The target is an octanoyltransferase from Gammaproteobacteria: MKKPLVKNLGLQPYSIIYNAMHQFTQQRDADTQDEIWLVEHPAIFTQGKVGKAEHLLHQTNIPVIQTDRGGQITYHAPGQQIMYILIDLKRLKMGIRDTVSALENSVINTLNDYHISAVAKPDAPGVYVNEQKICSLGLHIQHGCTLHGLALNVDMDLSPFNNINPCGYAGLKMTQVKAFLSDINPEEIRSKLVNYFIDQLYHVA

The starting design is a 76-residue minibinder: SFDDPSAKEVVRLADELEELLRTHKVPGDKRALFKRVAEVAKELIEKADPTGEVYVNDIVDALALLREAIKYIKEN

Predicted starting complex, target first:
């Protein structure tokens, strides 16, 4: 079984990558190599499948797009490191819990290398530092294959998060790596996220 | 079929919640809410079963709501 093909795509329009993910998922078969896409997006709000307009609290110049990801409305912008996973879970014999844990542990282990203590919460997908969300997680599964993934806040303008009520959780605050680390190497963070995630996928007994 | 351990756990907890509602006294507003939680959780899995399509965050939310409801009944 080949390890996932890793693509470092840089800053990409959201709709282009969204459509490419769906095309890949629709065209893949049992022999298609899995892929992991590292990407950033220009500023955009995305509503998940169950997203509601009332969670967008203010009018804004930032575009809003409806998506098929799990979860509520969220925000992407330059300086947020996104890792999309296009993984056939059937081949890996992985369930939903294992997949969510692999994504969360990738972030937790990455942050631990920078001495940033982070935790996952069983009932709130994502990664938290001091009760503030540093990484958002949203997944969609089609025929046992994943789409979407995680978004780690690294060095971005967090203020547009004030325009939304993610998950309907009043008082949830967002944070980022820059709040804890003055010298950031984005390439190193990307490499660590990928390597820790791949270790979770292929760490078998 | 959608043969995922988390999906199976949703169904198991929904069945447990329904049994608890049959066998325990629950205030009327909580009873209606918990019955709806069990129904929505089962519908989520029922829709996923023939297609293999699921929104992962919905599964996580269903588990959390089911566990909270079960805990409430057992503690009260």
């Amino acid at each position: 079984m080949k390890k996932p093909l890793v693509k470092n795509l840089g800053l990409q329009p959201y709709s282009i990558i969204y459509n490419a993910m769906h095309q890949f998922t629709q065209q893949r078969d049992a022999d298609t190599q899995d892929e992991i896409w590292l990407v950033e997006h220009p500023a955009i709000f995305t509503q998940g499948k169950v997203g509601k307009a009332e969670h967008l609290l203010h009018q804004t110049n930032i575009p809003v797009i409806q998506t098929d990801r799990g979860g509520q409305i969220t925000y992407h912008a330059p300086g947020q490191q996104i890792m999309y996973i296009l993984i056939d879970l059937k081949r890996l014999k992985m369930g939903i819990r294992d997949t969510v844990s692999a994504l969360e542990n990738s972030v937790i282990n990455t942050l631990n290398d920078y001495h940033i203590s982070a935790v996952a919460k069983p009932d709130a997908p994502g990664v938290y530092v001091n009760e503030q969300k540093i990484c958002s997680l949203g997944l969609h599964i089609q025929h046992g294959c994943t789409l979407h993934g995680l978004a780690l806040n690294v060095d971005m303008d967090l203020s547009p998060f004030n325009n939304i009520n993610p998950c309907g959780y009043a008082g949830l605050k967002m944070t980022q790596v820059k709040a804890f680390l003055s010298d950031i190497n984005p390439e190193e963070i990307r490499s660590k996220l990928v390597n820790y995630f791949i270790d979770q996928l292929y760490h078998v007994a | 079929s959608f043969d995922d351990p988390s999906a199976k756990e949703v169904v198991r907890l929904a069945d447990e919640l329904e049994e608890l509602l049959r066998t325990h006294k629950v205030p009327g507003d909580k009873r209606a809410l918990f019955k709806r939680v069990a129904e929505v959780a089962k519908e989520l899995i029922e829709k996923a079963d023939p297609t293999g399509e699921v929104y992962v965050n919905d599964i996580v939310d269903a588990l959390a709501l089911l566990r909270e409801a079960i805990k409430y009944i057992k503690e009260n």

The site centres on a target strand, L137 to Q142, along with a helix carrying I96 and R97 and the loops around G70 and D123. Binder residues G52, V54 and V56 form backbone hydrogen bonds with target H143, I141 and L139, respectively. Binder F2, D4, V56 and I59 gather around target I96, while binder V60 and A64 rest against the target's D123 loop.

All structures and binding changes described here are computed predictions, not laboratory measurements. Each round starts from the best design so far, called the parent sequence, and is compared with it.

## Round 1: D4F

With D4F, predicted affinity for the target worsens sharply. In the parent sequence, binder loop residue D4 lies against target I96 and hydrogen bonds to its backbone. A phenylalanine side chain cannot form that bond, which may explain why the variant has no reliable placement on the target.

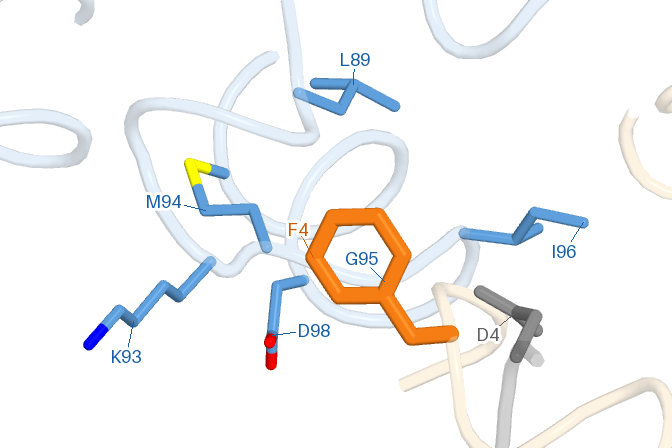
D4F laid onto the parent's pose near target M94, G95 and I96, with the old side chain gray, the new one orange and target residues blue. In every panel, a dashed line is a polar contact in that particular model; the text counts only contacts that most of the models share.

## Round 2: D4I and N57L

Once D4I and N57L are in the sequence, expected affinity is far lower, and the binding geometry becomes uncertain. Binder N57 normally nestles against target G70 and G71 and hydrogen bonds to the backbone of L137 and L139. Both substitutions replace a hydrogen-bonding side chain with a hydrocarbon, so either could be responsible.

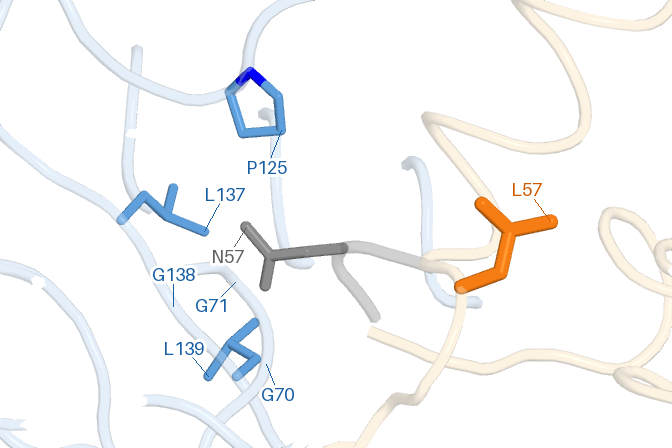
N57L laid onto the parent's pose, near target G70, G71, L137 and L139.

## Round 3: F2I

The F2I variant is predicted to be a far worse binder than the parent sequence. Binder F2 leans on target I96 from a loop, whereas the variant cannot be docked with confidence. Since isoleucine is also hydrophobic, the ring's size or shape probably matters.

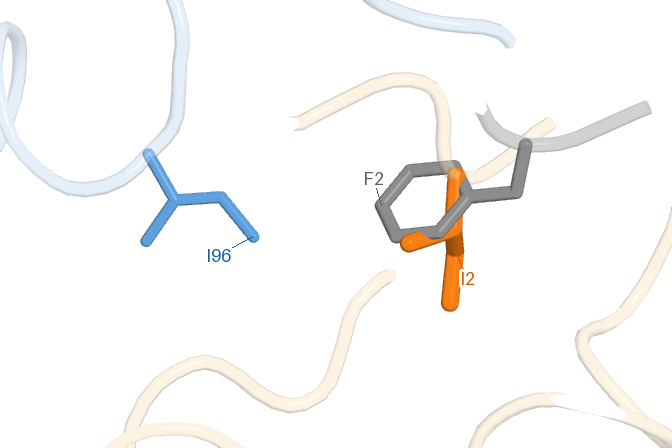
F2I laid onto the parent's pose beside target I96.

## Round 4: D58M

With D58M in place, the design is expected to bind much more weakly. D58, in the binder's third helix, has no consistent target partner in the parent sequence, and the variant yields no trustworthy complex. The contacts do not explain this loss.

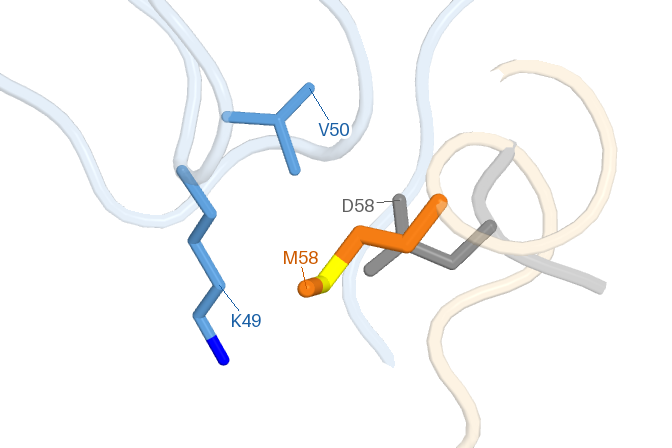
D58M with target K49 and V50.

## Round 5: Y55H and N57G

Together, Y55H and N57G make modelled binding far weaker and leave the pose unresolved. Binder Y55 originally extends from a strand to meet target D68, G70 and H140. Histidine offers a smaller ring, while glycine removes the side chain of binder N57 and may loosen its helix. Their effects cannot be separated here.

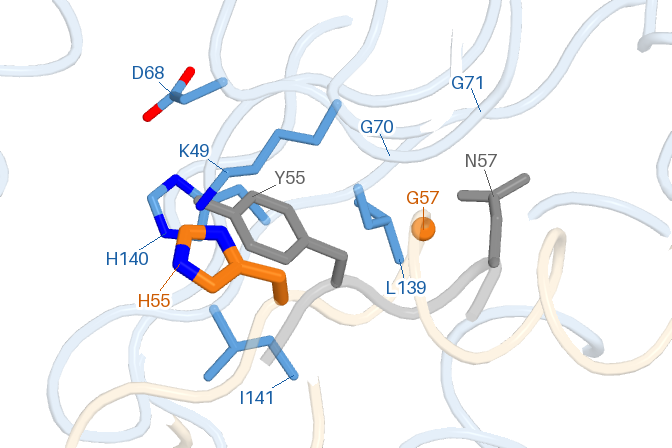
Y55H and N57G near target D68, G70, G71, L139 and H140.

## Round 6: A64I

Predicted affinity for A64I is compromised, though less severely than in the preceding rounds. Binder A64 sits against target D123, and no dependable pose emerges with isoleucine. A branched hydrocarbon may be too bulky for this spot beside a charged loop residue.

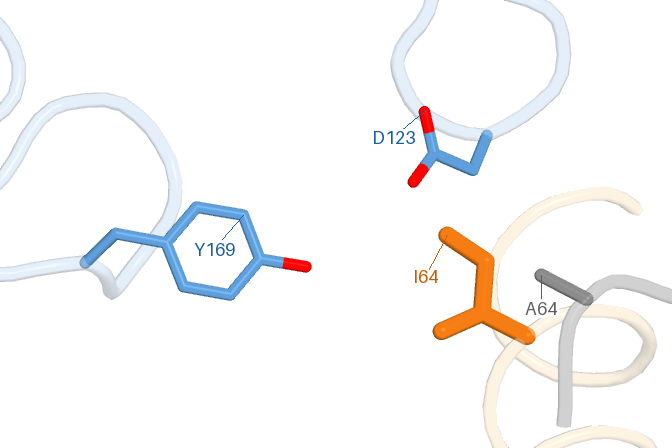
A64I with target D123 and Y169.

## Round 7: S6N

Next comes S6N, and computed affinity worsens greatly. S6, in the binder's first helix, only grazes target I96 and R97, and the variant's placement is uncertain. A larger polar group may be unwelcome beside I96, but such light contact hardly accounts for so large a loss.

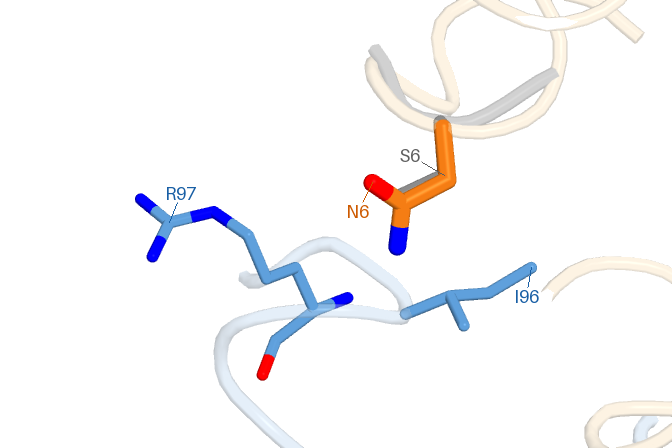
S6N laid onto the parent's pose near target I96 and R97.

## Round 8: V60Y

Once V60Y is introduced, predicted affinity is higher. From the binder's third helix, valine contacts target D123 and P125. Tyrosine keeps these partners and also reaches target V100, suggesting that its ring covers hydrophobic surface beyond valine's reach. The gain comes even though binder R67 now lies near target R97, another positive charge. V60Y is carried forward.

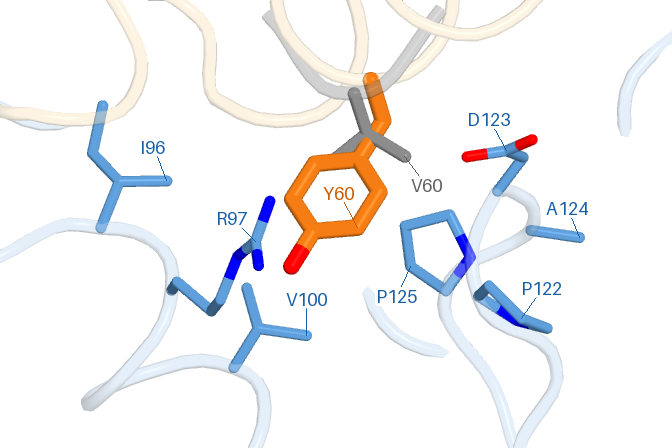
V60Y among target R97, V100, D123 and P125.

## Round 9: S6F and I59L

The variant with S6F and I59L is modelled as a better binder than the parent sequence. Binder F6 settles against target I96 and R97, which serine only brushed, while binder residue 59 merely skims I96 before and after. Elsewhere, binder D58 gains a hydrogen bond to the backbone of target G71, and binder Y55 loses contact with target G70.

The new ring packing is a plausible contributor, but neither substitution is tested alone. Both join the parent sequence.

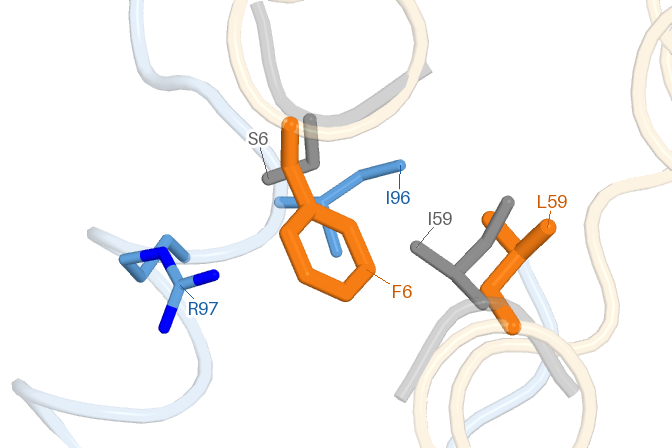
S6F and I59L beside target I96 and R97.

## Round 10: Y60F

With Y60F in place, the design is expected to bind about as well as before. Phenylalanine meets target V100, D123 and P125 just as tyrosine does, which suggests that the ring matters more than the hydroxyl. The parent sequence keeps Y60.

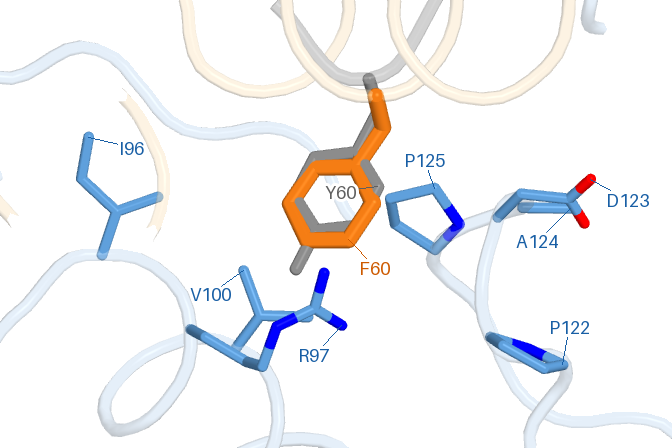
Y60F among target V100, D123 and P125.

## Round 11: V54Q

V54Q makes predicted binding much weaker, with no convincing arrangement of the complex. Binder V54 pairs with target I141 through the backbone and also presses against it. Valine favors strands and suits a hydrophobic neighbor, so the flexible, polar glutamine probably supports this pairing poorly.

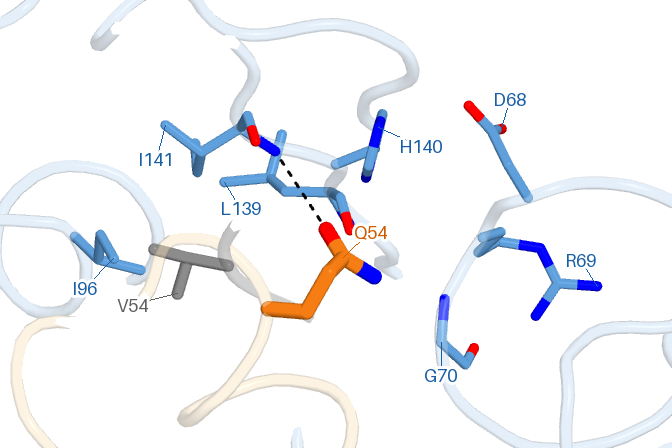
V54Q near target I96, L139, H140 and I141.

## Round 12: Y60K

Modelled affinity for Y60K is severely compromised. The ring of binder Y60 spans target V100, D123 and P125, whereas the lysine variant cannot be placed reliably. Lysine could in principle pair with D123, but a positive charge appears to be a poor replacement for broad aromatic packing.

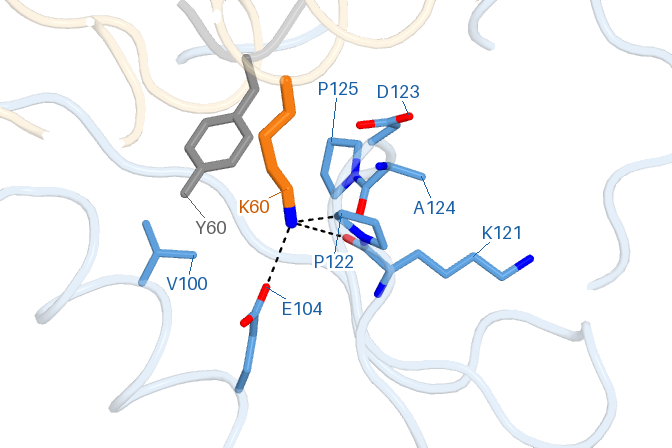
Y60K near target V100, E104, D123 and P125.

## Round 13: F6Y

With F6Y, predicted affinity worsens steeply. Binder F6 contacts target I96 and R97, but tyrosine keeps only R97. Binder V54 also shifts its packing from target I141 to I96. The added hydroxyl may fit badly at this hydrophobic patch, displacing the ring and disturbing the nearby interface.

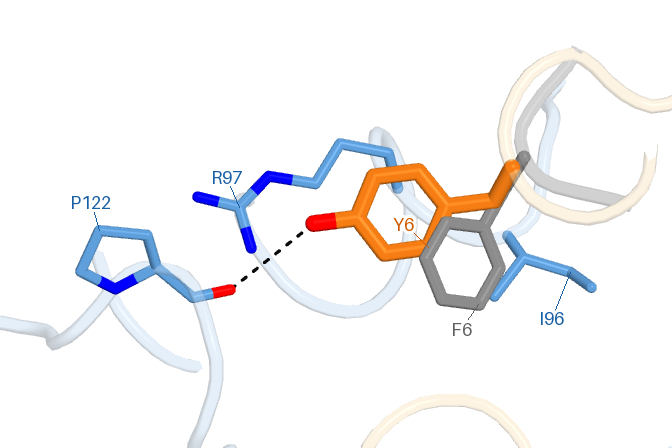
F6Y beside target I96, R97 and P122.

## Round 14: L63Y

Once L63Y is in the sequence, expected affinity is higher. Leucine, on the binder's third helix, scarcely reaches target R97 and D123, whereas tyrosine rests against D123. The close approach of binder R67 to target R97 also disappears, so both fuller packing and reduced repulsion may contribute. L63Y is carried forward.

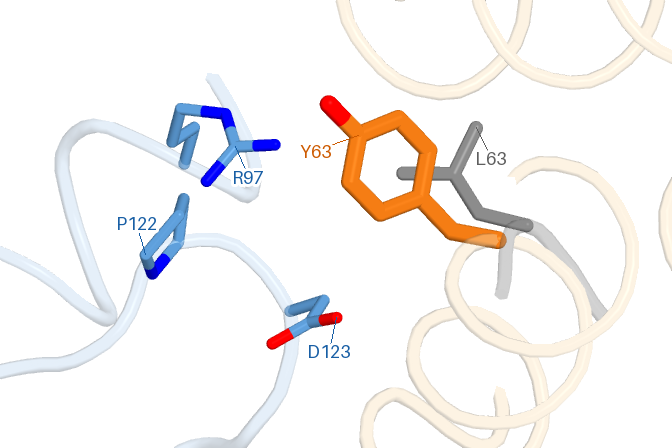
L63Y near target R97, P122 and D123.

## Round 15: D49S

The D49S variant is predicted to bind about as well as the parent sequence. Neither side chain at this position in the binder's second helix holds a lasting target contact. Binder T51 regains a backbone hydrogen bond to target H143, also present in the starting design, without evident benefit. D49 stays.

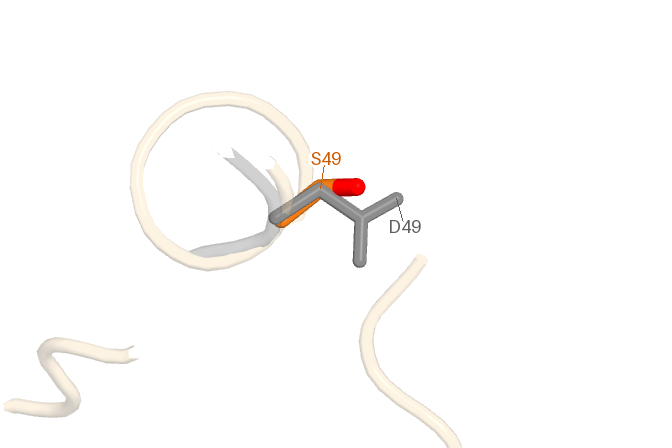
D49S, with no target residue close enough to be drawn.

## The resulting design

The best design overall comes from round 14, carries S6F, I59L, V60Y and L63Y, and is predicted to bind far better than the start. In its confidently modelled interface, binder Y60 also contacts and hydrogen bonds to target R97, and binder R67 forms a salt bridge with target D123.

Its sequence is: SFDDPFAKEVVRLADELEELLRTHKVPGDKRALFKRVAEVAKELIEKADPTGEVYVNDLYDAYALLREAIKYIKEN

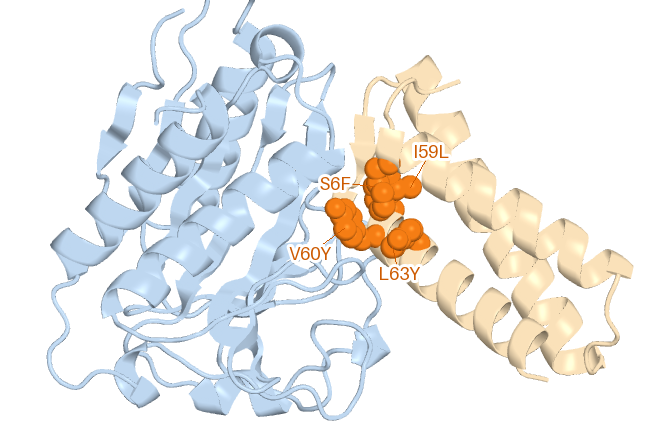
The whole final complex, with the target pale blue, the binder pale orange and the side chains changed by S6F, I59L, V60Y and L63Y as orange spheres.

## What this target wants

Along target L139 to H143, the predictions favor backbone pairing through binder G52, V54 and V56, with a hydrophobic, strand-forming side chain at 54. The favored design also keeps short polar side chains that hydrogen bond to the target backbone: binder D4, N57 and D58. The evidence for N57, and for its aromatic neighbor Y55, is less direct because neither is changed alone.

Around target I96, the predictions favor phenylalanine at binder positions 2 and 6. Toward target V100, D123 and P125, they favor an aromatic ring at binder position 60, either tyrosine or phenylalanine, with tyrosine at 63 and a small alanine at 64.

In the binder, they argue against phenylalanine at 4, methionine at 58, isoleucine at 2 or 64, glutamine at 54, lysine at 60, and asparagine or tyrosine at 6. Even similar rings need to be judged in their own surroundings: a hydroxyl that makes little predicted difference at position 60 is very costly at position 6.